# A helical minibinder against a bacterial glucanase

The target is a glucanase from Gammaproteobacteria, with the sequence: MFRQPVPGLAWEQFKKDYISQEGRVIDPSDARKITTSEGQSYGMFFALAANDRAAFDNLLDWTQNNLAQGSLKENLPAWLWGKKENSKWEVLDSNSASDGDVWMAWSLLEAGRLWKEQRYTDIGSALLKRIAREEVVTVPGLGSMLLPGKVGFAEDNSWRFNPSYLPPTLAQY

The starting design is a minibinder of 66 residues: QISEAELTKQMRKAMQKYNKEMEALEKKFEKEDPNDEEARKKKRKASRKAGRKLMKPFAELLKKFQ

Backbone model:
Amino acid sequence: MFRQPVPGLAWEQFKKDYISQEGRVIDPSDARKITTSEGQSYGMFFALAANDRAAFDNLLDWTQNNLAQGSLKENLPAWLWGKKENSKWEVLDSNSASDGDVWMAWSLLEAGRLWKEQRYTDIGSALLKRIAREEVVTVPGLGSMLLPGKVGFAEDNSWRFNPSYLPPTLAQY
Amino acid sequence: QISEAELTKQMRKAMQKYNKEMEALEKKFEKEDPNDEEARKKKRKASRKAGRKLMKPFAELLKKFQ
Repeated sequence: MFRQPVPGLAWEQFKKDYISQEGRVIDPSDARKITTSEGQSYGMFFALAANDRAAFDNLLDWTQNNLAQGSLKENLPAWLWGKKENSKWEVLDSNSASDGDVWMAWSLLEAGRLWKEQRYTDIGSALLKRIAREEVVTVPGLGSMLLPGKVGFAEDNSWRFNPSYLPPTLAQY
Repeated sequence: QISEAELTKQMRKAMQKYNKEMEALEKKFEKEDPNDEEARKKKRKASRKAGRKLMKPFAELLKKFQ
């Protein structure tokens, strides 16, 4: 449940430190200046928590255009984007990251509810259906499992929740 | 099978539990020196564990959502 907006200072500092003007969350610790779908999902969630619809839209638009080939309704986002050795900026790994995908879908559904905007709900719902179809499997004897991504034999993706750049702002919400 | 509305309701409950855990975690580490590497490492490990607990029930919920 969202209560009051996150204190503006913490969110404004996060924007200043990590979010580019074009709406991507940059990991400054990687020489490739990477952006991940997981980072985008946290940025969108923080923007939602701060009631910053402009930043939310900026993050969403960048994600759709650069990680999802124009549409999160049609595609799971690629998990890794950054600078290649030839100085070209592009998707570095087109696999998905299921934890980030779930977080992003939830943020969109909540944004649609809180801001009464069907566009966010439509995107979140389509993404959620795709996660269920492409990233969940039933394993005999183990039940349903969320795969790390749509290419489903990746090892533990604990780096996808790398807290070195993620402030503990969820508790304020 | 569950509806999208029921899935969203369950996801919100999970988020509320996560927020409570993160609040407790922040309080547990609030007196630590922010430059203490071992304290920061322990806090990151606990934060990742809380995140995994948040995500764990979603596979079953998503299966039912189908």

The site on the target combines helices bearing V102, W103, W106 and L128 with strand residues that include V136 and S144 to L146. Charged target residues, among them D99, E110 and R113, accompany this largely nonpolar surface. The binder lays its first helix across W103 and W106, while its second reaches from V102 to the strands.

All structures and binding effects described here are computed predictions, not experimental findings. Each round makes one change to the parent, the best design so far, and is judged against it.

## The C-terminal end and the first helix

Round 1 puts Q to M at position 66 into the binder, and predicted affinity falls. The binder's terminal Q66 rests against target A132 and hydrogen bonds to its backbone. Methionine cannot be placed reliably, so its contacts are unknown, but its side chain could not donate such a bond, which may explain the loss. Q66 stays.

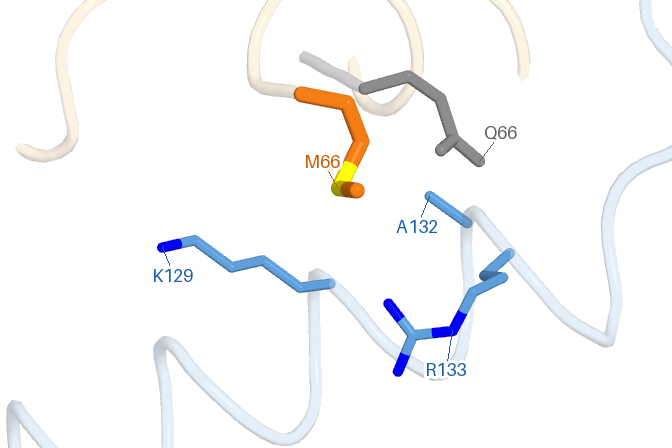
Q to M at position 66, with the old side chain gray, the new one orange, and target K129, A132 and R133 blue. Throughout, dashed lines are the polar contacts of just the one model drawn; the text follows the consensus of the predictions, so the two can differ.

Round 2 brings T to Y at position 8: likely on par with the parent. Threonine only grazes target W106, L109 and E110, whereas tyrosine lies against these and R113 and hydrogen bonds to E110. Binder R12 gains contact with W106, but binder L7 leaves target L128. Gains and losses may cancel, and T8 is retained.

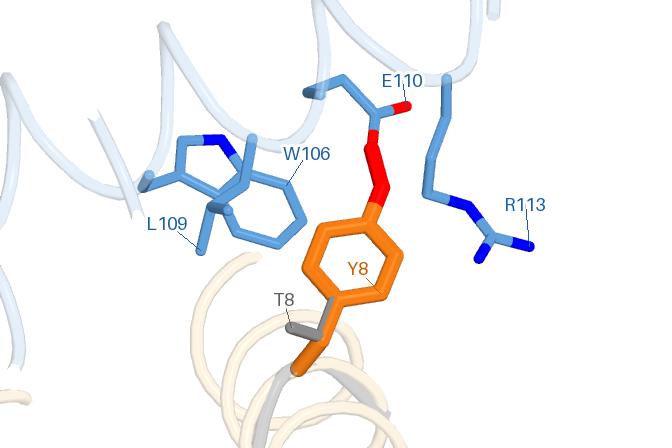
T to Y at position 8, beside target W106, L109, E110 and R113.

In round 3, K to I at position 63 is likely detrimental to binding. The lysine makes only glancing contact with target T138 and S144, and the model gives no dependable placement for isoleucine. Contacts therefore offer little explanation, although a nonpolar, β-branched residue may suit this helical position poorly. K63 stays.

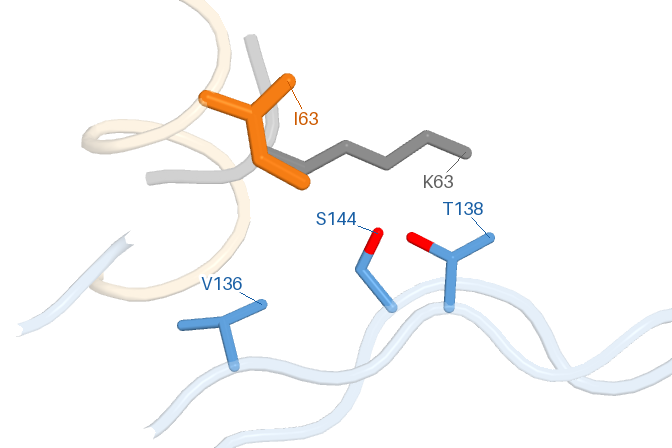
K to I at position 63, near target V136, T138 and S144.

## Along the second helix

In round 4, P to D at position 57 appears, in this model, to leave the binder far better at binding the target. Neither residue has a persistent target contact, but the binder settles differently. Binder R12 now meets target W106, binder M55 reaches target L146, and binder K56 hydrogen bonds to the backbone of target L142. Binder M15 and A59 lose target F45 and L146, respectively.

Proline lacks the amide hydrogen needed for helical hydrogen bonding, so replacing it plausibly lets the helix seat better. Whether aspartate itself matters is untested. This design becomes the parent.

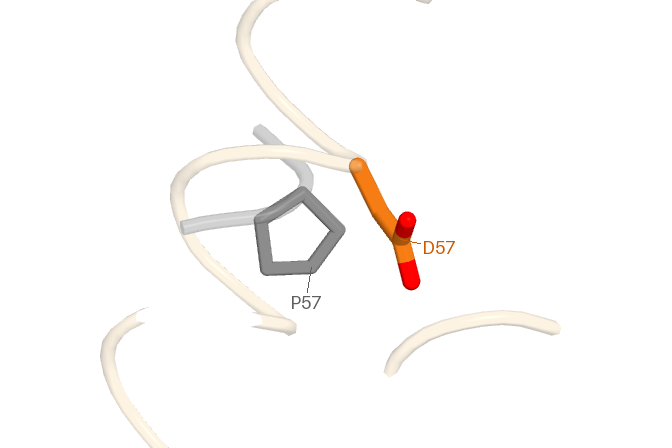
P to D at position 57, with no target residue close enough to be drawn.

The predicted consequence of S to E at position 47, in round 5, is preserved binding. Neither side chain engages the target consistently, which probably explains why the added charge is tolerated. Binder L62 loses contact with target L128 at no evident cost. The change is not kept.

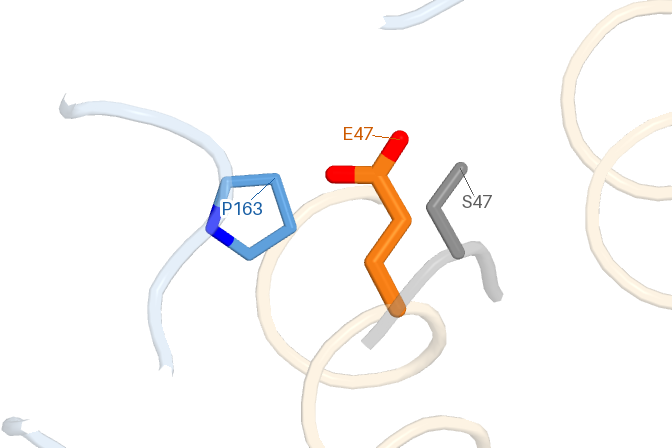
S to E at position 47, with target P163.

In round 6, R to A at position 52 is computed to be neutral for binding. The arginine has no lasting partner on the target, and neither does alanine, suggesting that the long, charged side chain is dispensable. Binder M55 slips off target W103. The parent stands.

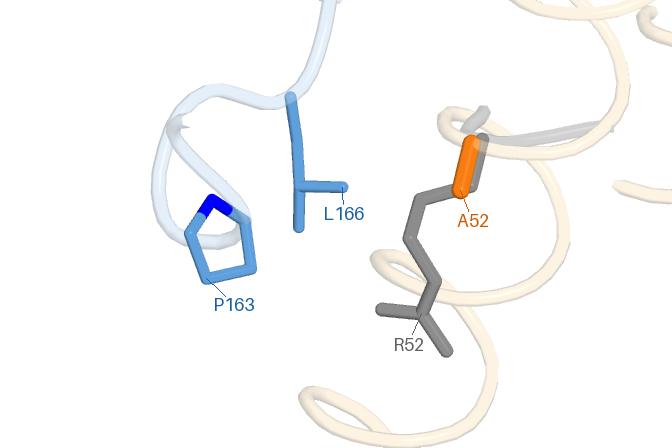
R to A at position 52, with target P163 and L166.

## The surface around target V102 and W103

When round 7 puts F to I at position 58 into the binder, predicted affinity rises. Both residues sit against target V102, but the binder shifts: its T8 gains target W106 and its A59 regains target L146, while its E4 loses packing against target S125. The smaller aliphatic side chain may let the neighbouring surfaces fit more closely. I58 joins D57 in the parent.

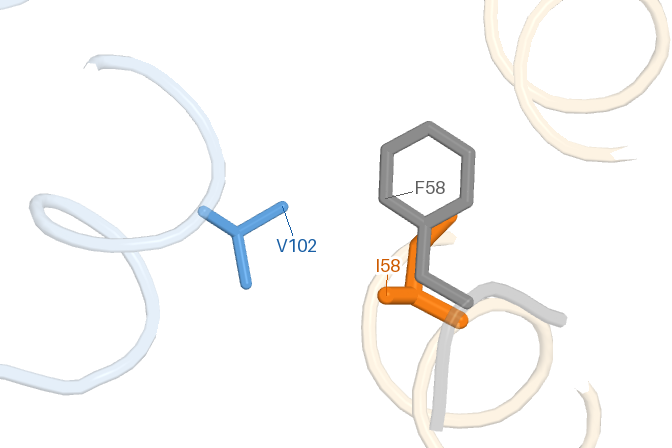
F to I at position 58, against target V102.

Round 8 brings M to Y at position 15: likely a poorer binder than the parent. Both residues contact target W103 and W106, while binder A59 loses target L146. The local contacts do not explain the decline. One possibility is that the tyrosine hydroxyl gives up water without finding a hydrogen-bond partner. The change is discarded.

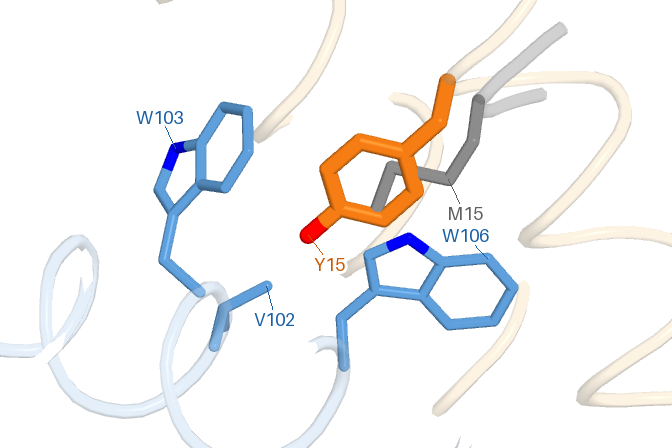
M to Y at position 15, beside target V102, W103 and W106.

In round 9, M to S at position 55 is likely to be severely detrimental to binding. Methionine spans target D99, V102 and L146. With serine the binder moves, and both its S55 and I58 meet target W159, while its K56 and K63 lose target M145 and S144, respectively. A short polar residue probably cannot fill the space that methionine occupies. M55 stays.

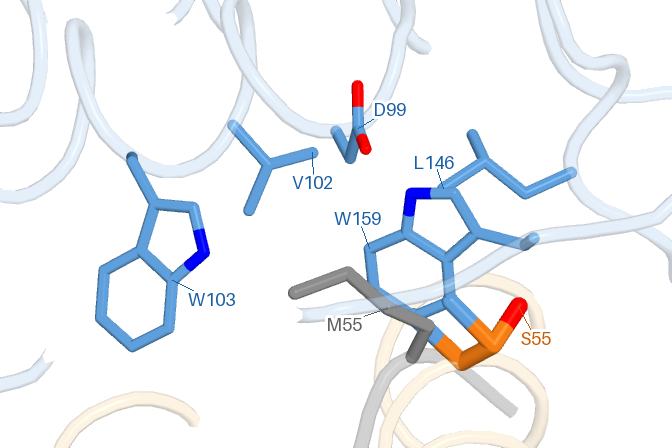
M to S at position 55, with target D99, V102, W103, L146 and W159.

## The target helix from D99 to R113

In round 10, R to E at position 12 appears, in this model, to leave the binder worse at binding. Arginine lies along target W106 and R113 and forms a salt bridge with target E110. Glutamate keeps only W106, and binder L7 loses target L128. Reversing the charge removes a possible repulsion from R113, but the salt bridge seems to be worth more. R12 stays.

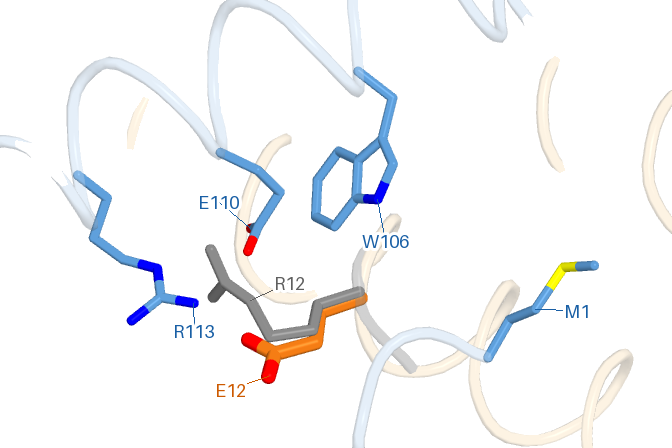
R to E at position 12, near target W106, E110 and R113.

The expected consequence of M to W at position 55, in round 11, is weakened binding. Tryptophan keeps target D99, V102 and L146 and adds W103 and Y165, yet the binder is displaced. Touching more residues need not mean fitting better. Taken with the serine result, this suggests a space suited to a flexible nonpolar chain of moderate size. M55 is retained.

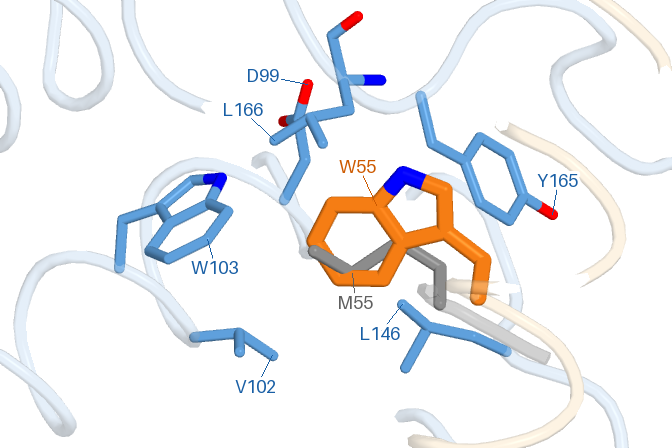
M to W at position 55, among target D99, V102, W103, L146 and Y165.

In round 12, R to G at position 12 is predicted to be strongly unfavorable for binding. Glycine merely brushes target M1 and W106, and the salt bridge to target E110 is gone. As the binder moves, its T8 and M55 lose target W106 and V102, respectively, although its E4 regains packing against target S125. Loss of charge, packing and helical stability probably compound one another. The change is discarded.

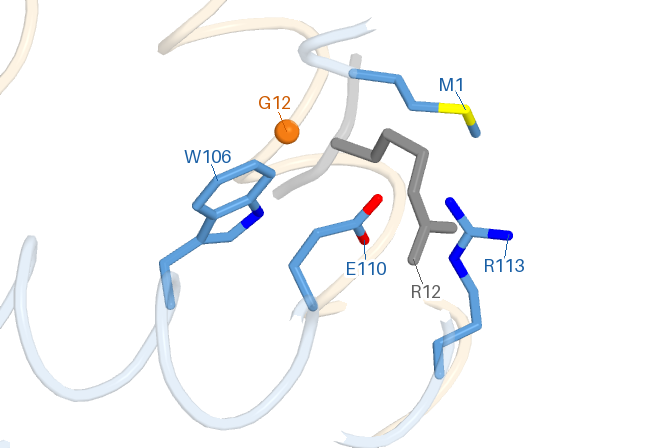
R to G at position 12, with target M1, W106, E110 and R113.

When round 13 puts R to W at position 12 into the binder, modelled affinity falls. Tryptophan trades the salt bridge for contact with the aromatic target residues F2, F45, W103 and W106. In the shifted complex, binder T8 gains a backbone hydrogen bond with W106 and contact with target L109, and binder L54 reaches target W159. However, binder Y18 leaves W103, and binder M55 leaves target D99 and V102. The new packing apparently cannot repay these losses, and R12 stays.

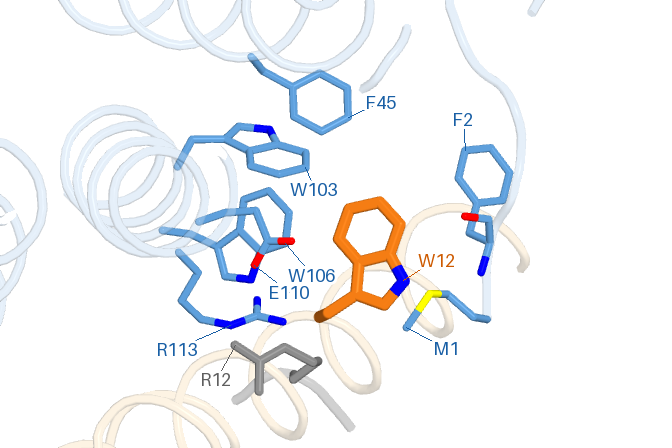
R to W at position 12, among target F2, F45, W103, W106 and E110.

## In and around the tryptophan patch

Round 14 brings L to W at position 54: likely a poorer binder than the parent. Leucine rests on target W103, and tryptophan extends to target D99 and V102 as well. The binder shifts, its M55 loses D99 and V102, and its K63 leaves target S144. The large ring seems to compete with its neighbour for the same surface. L54 stays.

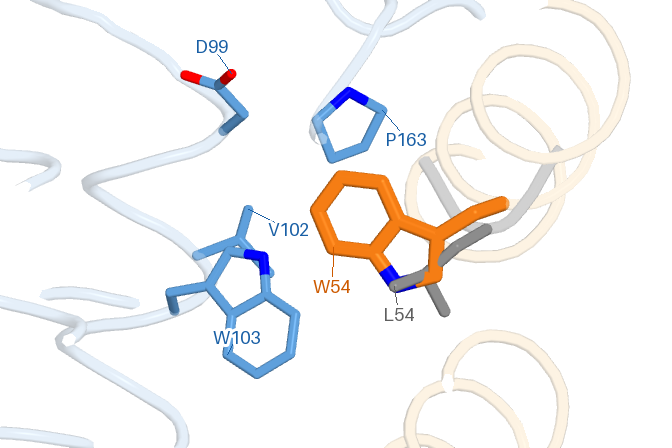
L to W at position 54, beside target D99, V102, W103 and P163.

In round 15, Q to M at position 16 is likely neutral for binding. Neither residue holds a contact with the target, so the added nonpolar surface probably goes unused. Binder T8 and A59 lose target W106 and L146, respectively, without a clear penalty. Q16 is retained.

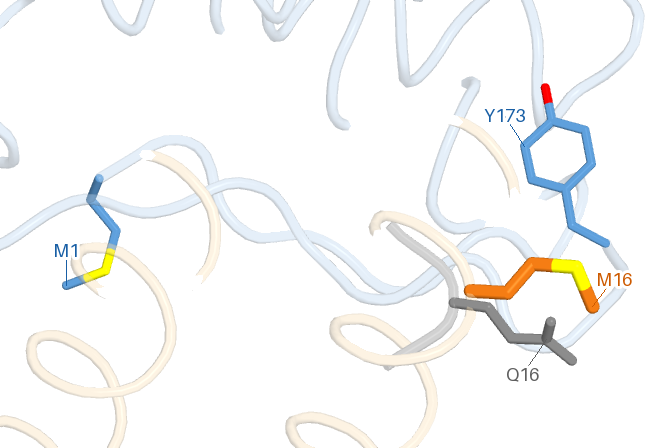
Q to M at position 16, with target M1 and Y173.

In round 16, M to F at position 15 appears, in this model, to leave the binder better at binding. The partners are still target W103 and W106, so the gain may come from a closer fit of the rigid ring against the tryptophans. Tyrosine fares worse in the same parent, which points to its hydroxyl as the liability. F15 is kept.

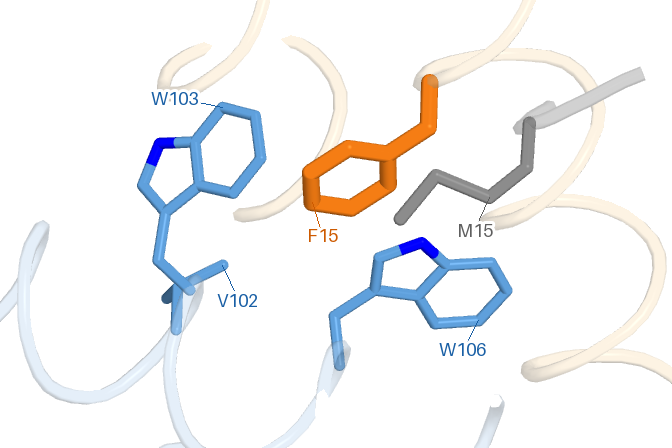
M to F at position 15, beside target V102, W103 and W106.

## The interface as a whole

The best design combines P to D at position 57, F to I at position 58 and M to F at position 15. It is predicted to bind far better than the starting design, and its interface is modelled with confidence.

Its sequence is: QISEAELTKQMRKAFQKYNKEMEALEKKFEKEDPNDEEARKKKRKASRKAGRKLMKDIAELLKKFQ

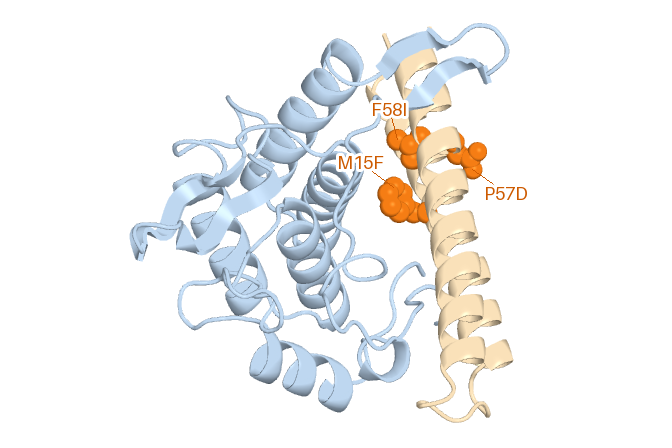
The final complex, with the target pale blue, the binder pale orange, and side chains that differ from the start as orange spheres.

The predictions favor a nonpolar core of carefully sized side chains: binder F15 against target W103 and W106, binder L54 on W103, binder M55 across target D99, V102 and L146, and binder I58 on V102. Around this core they favor arginine at binder position 12, paired with target E110, glutamine at 66, bonded to the backbone of target A132, and lysine over isoleucine at 63. Binder K56 and E60 add hydrogen bonds to the target's strand backbone, though neither is tested directly.

The features to avoid, by the same predictions, are proline at binder position 57, a ring hydroxyl at 15, tryptophan at 54 or 55, a small polar residue at 55, and loss of the salt bridge at 12. The changes tried at 16, 47 and 52, which make no sustained target contact, offer little, as does the larger tyrosine at 8. This surface appears to reward fit more than added contact.